User: What surface does this nanobody cover on its target, the ribonuclease P protein component from Cyanophyceae?
Target: MSLARQYRLRSPKAFTQVYRAGKRAGARCLAIKALKLPEQAQSGCSGSRFGISISRKVSKKAVVRNRIKRQIRAALRSLLPQVQAGWQVVISVRSAGAACQYDEFLRELEKLLAKLEVIDGRP
Starting nanobody: QVQLVESGGGLVQAGGSLRLACIASGRTESIFSMAWFRQAPGKEREFVAAIRWGTDETYYGESVKGRFTISRDNAKNTVYLQMNRLKPEDTAVYFCAARKEFLFDVSDKEDYDFWGQGTQVTVSS

Predicted complex (target, then binder):
């Protein structure tokens, strides 16, 4: 159920650029920032990339934070067929996210990503 | 898996300057930010300054803004804290910290995973 490595945002520079310049949308469990790469910069990319940000304030236990990351990655995997090319997305877990379940993460990601046009609005 | 070593502390008169250095070693490839915190006797460890990896954006605690400058040398995995116009109130043990998680807030000590041993800065009046 893991998100393939090619869809993961890994570079500290990329995270910071999305944080600085990305468009924002938020919900109860999650917030996202999304940055569309210029078409020229996309020529070497296979697709869009996602990063997850979760503070120890959400949970001090690494096992809990890792479980939340796994659930978010599983939800992203189910949405991948709808994801448009060339996006860099940072998903931040809000404090309420500690109590959220897979179904809530999926619903929020679908809504937030559609709002920012990272996915088309169709199933 | 990341080791941090501070240097540059010492005794200086009020109005003087010191430059602290923090060298990161080990598995440093995914560091997202590095920061300086300080702790005076009997007080909580407080945020001094931070720098984000990649863009070199800098952040400062209110009590040091305008006097302290954080910077880094990318080739040496080293972060510096230039401390100017030092006051007796700046007397503390200064700690370098690093984290491998991207987070919006750079100033929360609870979010840093790796810490140095600290270096003493003493500012005499």
């Amino acid at each position: 159920m893991s998100l393939a490595r090619q869809y993961r945002l890994r570079s500290p520079k990329a995270f910071t650029q999305v944080y600085r310049a990305g468009k924002r949308a938020g919900a109860r469990c999650l917030a996202i920032k999304a940055l569309k790469l210029p078409e020229q910069a996309q020529s070497g990319c296979s697709g869009s990339r996602f990063g997850i940000s979760i503070s120890r304030k959400v949970s001090k236990k690494a096992v809990v934070r890792n479980r939340i990351k796994r659930q978010i990655r599983a939800a992203l995997r189910s949405l991948l067929p709808q994801v448009q090319a060339g996006w860099q997305v940072v998903i931040s877990v809000r404090s309420a996210g500690a109590a959220c379940q897979y179904d809530e993460f999926l619903r929020e990601l679908e809504k937030l990503l559609a709002k920012l046009e990272v996915i088309d609005g169709r199933p | 898996q990341v080791q941090l070593v501070e240097s540059g502390g010492g005794l200086v008169q009020a109005g003087g300057s010191l430059r602290l250095a923090c060298i990161a070693s080990g598995r440093t490839e995914s560091i997202f930010s590095m920061a300086w915190f300080r702790q005076a006797p009997g007080k909580e460890r407080e945020f001094v300054a931070a720098i984000r990896w990649g863009t070199d954006e800098t952040y400062y605690g209110e009590s040091v803004k305008g006097r302290f400058t954080i910077s880094r040398d990318n080739a040496k995995n080293t972060v510096y804290l230039q401390m100017n116009r030092l006051k007796p109130e700046d007397t503390a043990v200064y700690f370098c910290a690093a984290r491998k998680e991207f987070l919006f807030d750079v100033s929360d000590k609870e979010d840093y995973d790796f810490w140095g041993q600290g270096t003493q800065v003493t500012v005499s009046s």

Reply: It covers a helical patch spanning the target's Pro12 to Arg20, the stretch from Ser53 to Lys57, and Lys69, offering both greasy side chains and positive charges. Numbering is sequential along each chain, with no antibody scheme. All structures and outcomes here are computed, and none has experimental confirmation.

User: The binder's Phe102, in CDR3, rests against the target's Phe15, Thr16 and Tyr19, and its backbone hydrogen-bonds to Ser53. Is F102D a predicted upgrade or downgrade?

Reply: A large downgrade, with no reliable pose. Aspartate probably puts a charge where a greasy ring fits. The starting design remains the template, the best so far.

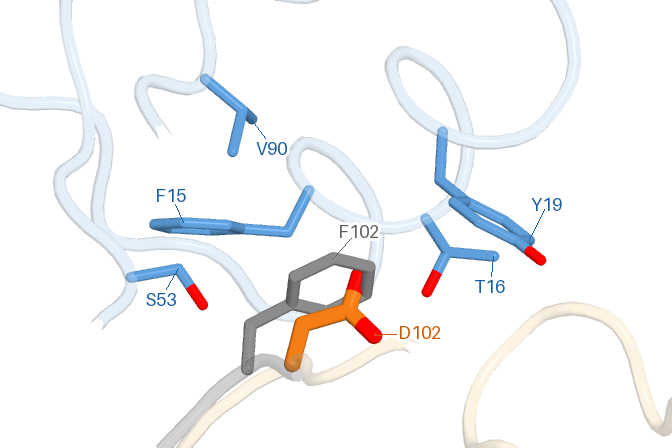
F102D beside target Phe15, Thr16, Tyr19 and Ser53, with the old side chain gray, the new orange and target residues blue. Dashes in these pictures mark polar contacts in a single prediction; the discussion ignores those that don't recur across predictions.

User: The binder's Asp111, in CDR3, hydrogen-bonds to target Ser55 and the Arg56 backbone. Should D111E be considered a gain-of-binding variant?

Reply: Yes, it gains predicted binding and becomes the template. Glutamate keeps those bonds and also packs against both residues, probably thanks to its extra carbon. The binder's Arg99 replaces Glu101 in bonding to the target's Ile54 backbone, though it nears the like-charged Arg56, and binder Leu103 leaves Ser55.

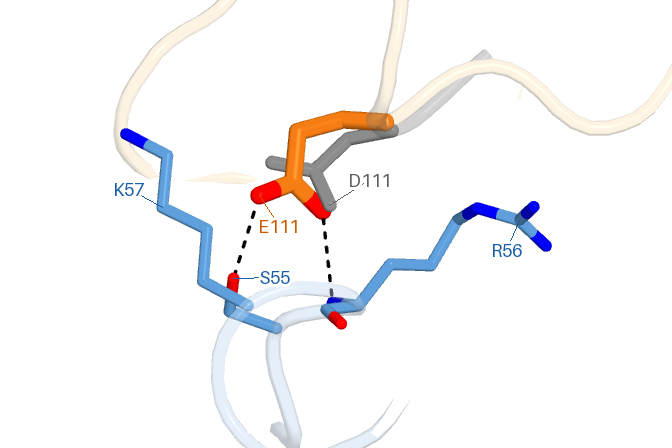
D111E with target Ser55, Arg56 and Lys57.

User: In this template, CDR2's Glu57 lies against target Arg20. Following E57Y, how does the binder compare?

Reply: It is predicted to bind better, so the swap stays. Tyrosine hydrogen-bonds to Arg20 and packs on both it and target Thr16, plausibly because its ring covers more of the helix.

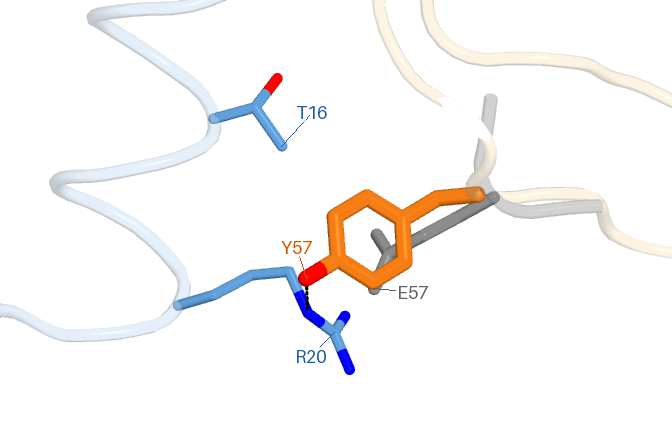
E57Y with target Thr16 and Arg20.

User: CDR3's Tyr112 just grazes target Arg56. Is Y112K deleterious to binding?

Reply: Yes, severely so in this prediction, and it is dropped. No dependable pose emerges, and losing so faint a contact doesn't explain why.

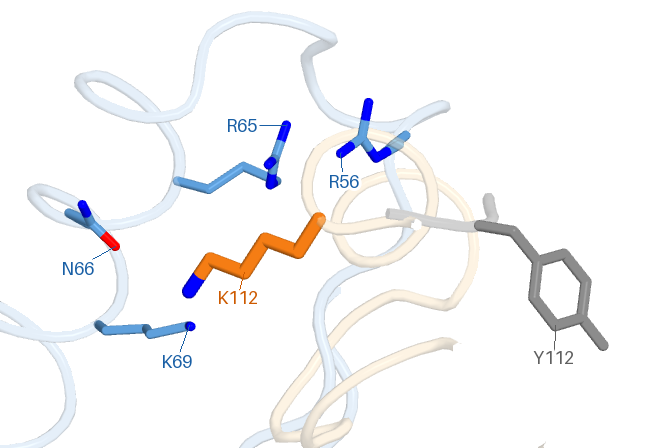
Y112K laid onto the earlier design's pose, with target Arg56, Arg65, Asn66 and Lys69.

User: CDR2's Arg52 brushes target Thr16 and Tyr19. Tell me whether R52E affects binding.

Reply: It seems to: predicted binding weakens sharply, leaving no trustworthy pose, so arginine stays. An acid might seem to suit this basic target, but Arg52 may support the binder's own loops in ways its light contacts don't reveal.

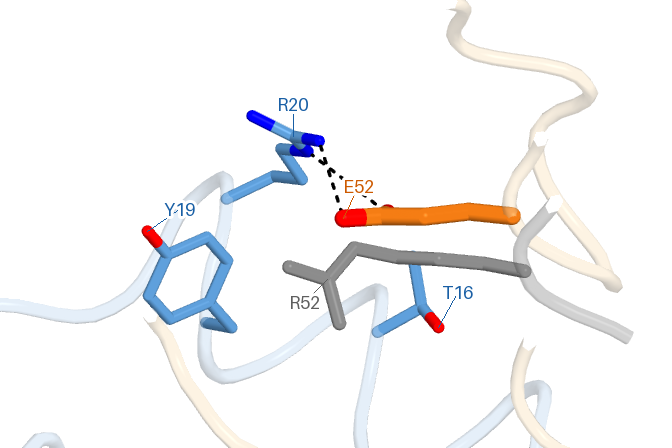
R52E with target Thr16, Tyr19 and Arg20.

User: In CDR3, Lys100 has no consistent target contact, while Phe104 packs against target Tyr19 and Ser92. Is K100S+F104Y an upgrade or a downgrade?

Reply: A predicted upgrade, and both swaps enter the template. Tyr104 still rests on Tyr19 and now hydrogen-bonds to Ser92, while Ser100 makes no lasting contact. The added hydroxyl may help, as may shedding a positive charge, but their shares can't be separated.

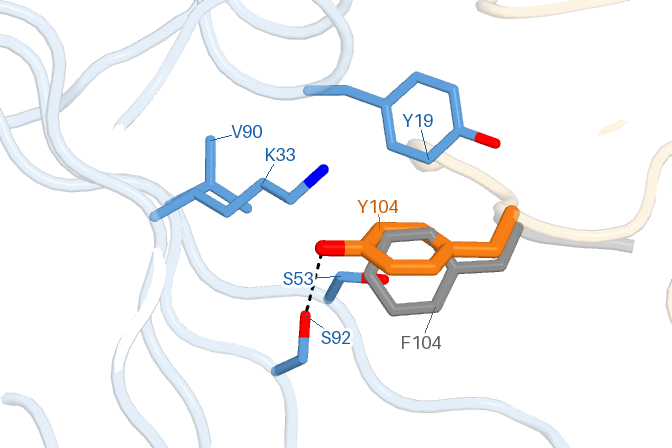
F104Y with target Tyr19, Lys33, Ser53, Val90 and Ser92.

User: CDR2's Trp53 lightly touches target Pro12 and Lys13. Does W53S count as a gain-of-binding variant?

Reply: No, predicted binding is about the same, and the template keeps tryptophan. Serine sits against Pro12, suggesting that the big ring contributes little here.

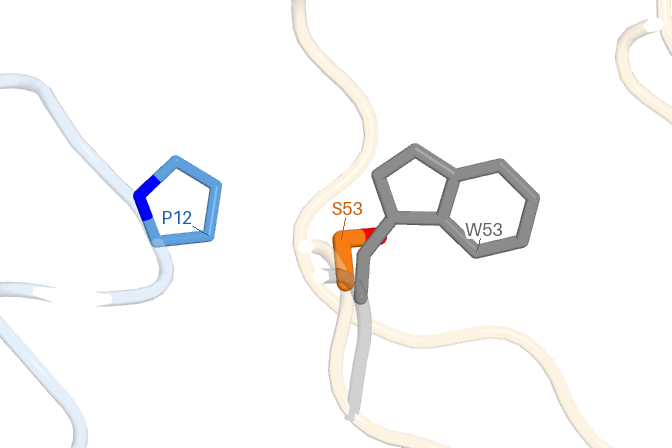
W53S with target Pro12.

User: The binder's Glu111 packs on target Ser55 and Arg56, hydrogen-bonding to the serine and the arginine's backbone. Following E111H, how does binding compare?

Reply: It is predicted to be far worse than the template's, with no credible pose. Histidine lacks the negative charge and probably cannot reproduce glutamate's bonding geometry.

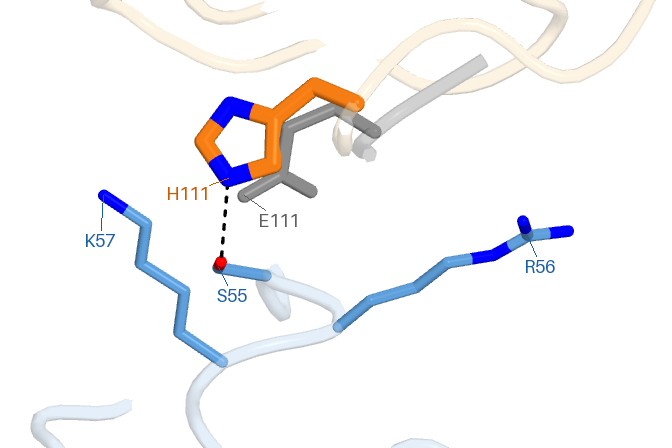
E111H with target Ser55, Arg56 and Lys57.

User: Is E111Y, replacing the same glutamate against Ser55 and Arg56, deleterious?

Reply: Yes, strongly, by the prediction, and again the pose is uncertain. A bulky, neutral ring is likely a poor substitute for a flexible acid. Glutamate stays.

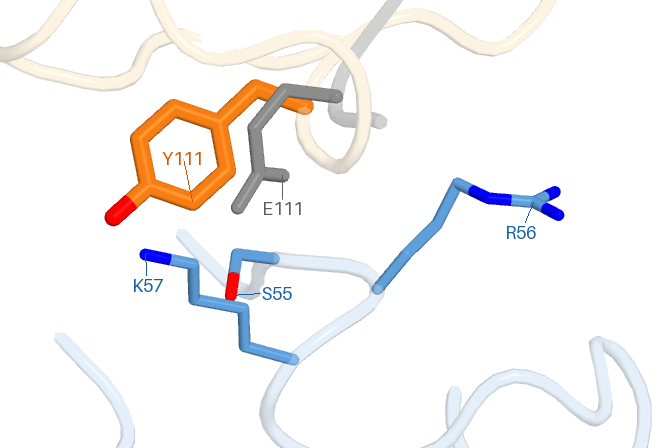
E111Y with target Ser55, Arg56 and Lys57.

User: The binder's Phe102 still lies on target Phe15, Thr16 and Tyr19, its backbone bonded to Ser53. Does F102H affect binding?

Reply: It seems to: modelled binding weakens greatly, so phenylalanine stays. Histidine retains only the Phe15 contact. Taken with the aspartate result, this suggests the site needs a hydrophobic side chain, and a smaller, polar ring falls short.

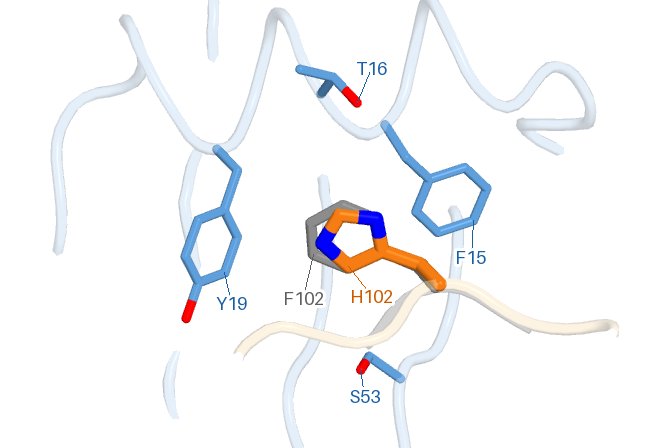
F102H with target Phe15, Thr16, Tyr19 and Ser53.

User: E111D restores the binder's original residue where glutamate meets target Ser55 and Arg56. Upgrade or downgrade?

Reply: A large predicted downgrade, so it is discarded. Aspartate keeps the hydrogen bonds but loses the packing. The binder's Arg99 lets go of target Ile54, and Leu103 returns to Ser55. The charge is unchanged, so length appears to matter.

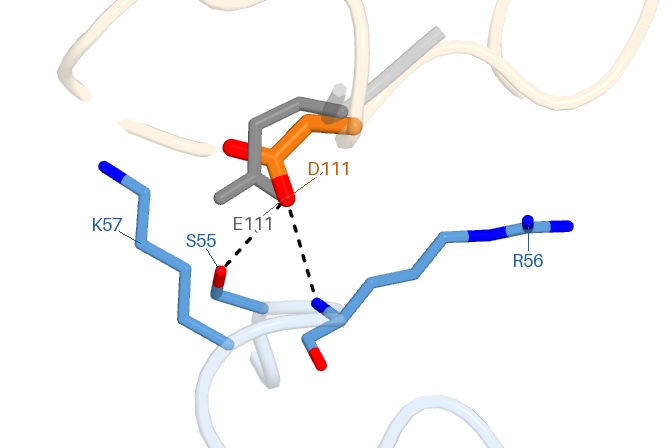
E111D with target Ser55, Arg56 and Lys57.

User: Should E111T, at that same Ser55 and Arg56 contact, be considered a gain-of-binding variant?

Reply: No, it loses much predicted binding, and the template stands. Threonine only packs on target Lys57. The binder's Glu101 takes the Ile54 bond back from Arg99, and Leu103 meets Ser55. Threonine probably lacks both the reach and the charge.

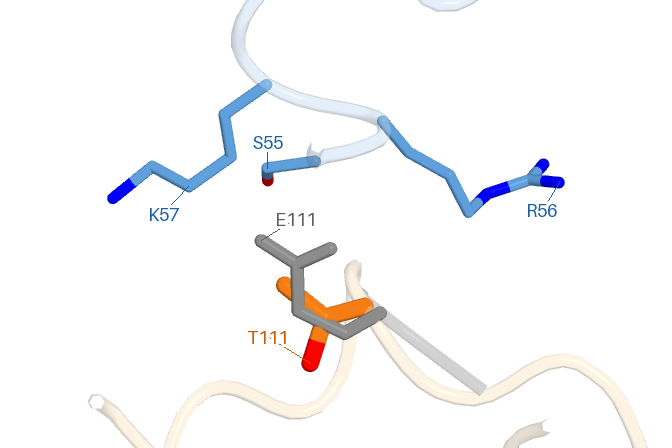
E111T with target Ser55, Arg56 and Lys57.

User: The binder's Tyr57 covers target Thr16 and Arg20, hydrogen-bonding to the latter. Following Y57H, how does the binder compare?

Reply: It is expected to bind worse, so tyrosine stays. Histidine preserves the bond and packing with Arg20 but misses Thr16, which suggests that spanning both residues is useful.

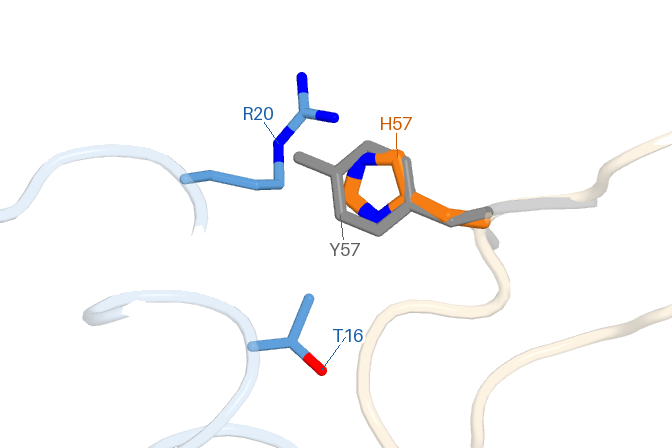
Y57H with target Thr16 and Arg20.

User: Y57E+Y104F reverts both that tyrosine on Thr16 and Arg20 and the binder's Tyr104, which lies on target Tyr19 and bonds to Ser92. Is it deleterious?

Reply: Yes, predicted binding falls, and both tyrosines are kept. Glu57 forms a salt bridge with Arg20 but misses Thr16, while Phe104 packs on Tyr19 and Ser92 without the hydrogen bond. The loss fits the earlier result at position 57, so the hydroxyl's value at 104 remains unsettled.

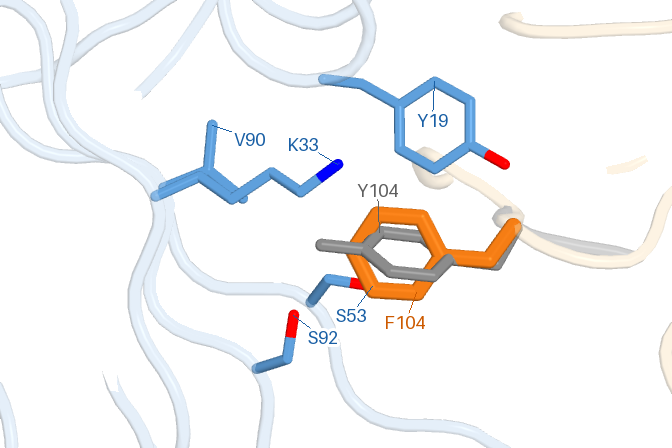
Y104F with target Tyr19, Lys33, Ser53, Val90 and Ser92.

User: In the current template, the binder's Tyr112 has no stable target contact. Tell me whether Y112K affects binding here.

Reply: It seems to: predicted binding improves, and the swap is adopted. The backbones of Lys112 and Glu111 gain hydrogen bonds to target Arg56, and binder Leu103 packs on Ser55 again, hinting at a resettled loop. The same swap fares very badly before K100S+F104Y. Perhaps removing Lys100 makes another positive charge tolerable, but the contacts don't establish that.

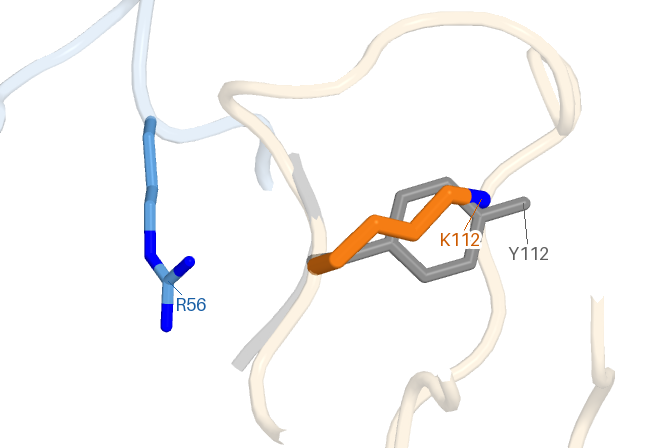
Y112K with target Arg56.

User: Which design is best overall?

Reply: The one carrying E57Y+K100S+F104Y+D111E+Y112K, which has a confidently modelled interface and is predicted to bind far better than the start.
Final nanobody: QVQLVESGGGLVQAGGSLRLACIASGRTESIFSMAWFRQAPGKEREFVAAIRWGTDYTYYGESVKGRFTISRDNAKNTVYLQMNRLKPEDTAVYFCAARSEFLYDVSDKEEKDFWGQGTQVTVSS

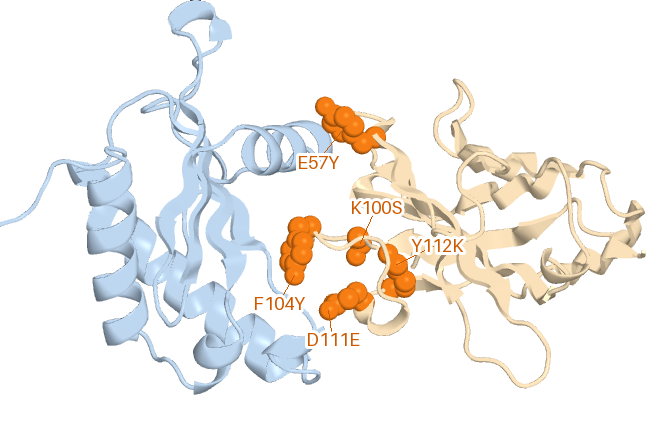
The whole final complex, target pale blue and binder pale orange, with side chains that differ from the start as orange spheres.

User: What does this target want from a binder?

Reply: The predictions favor aromatic cover for the target's helical patch: binder Phe102 against Phe15 and Tyr19, Tyr57 across Thr16 and Arg20, and a ring at 104 on Tyr19. At target Ser55 and Arg56, they favor binder Glu111, an acid long enough to pack as well as hydrogen-bond. The binder's Glu101, Asp108 and Asp113 form salt bridges with Lys69, Lys57 and Arg56 respectively, though no swap tests them.

They disfavor polar replacements at binder position 102, shorter or ring-bearing residues at 111, histidine or glutamate at 57, and an acid in place of Arg52. Position 53 tolerates serine, while lysine at 112 is favored only alongside Ser100 and Tyr104.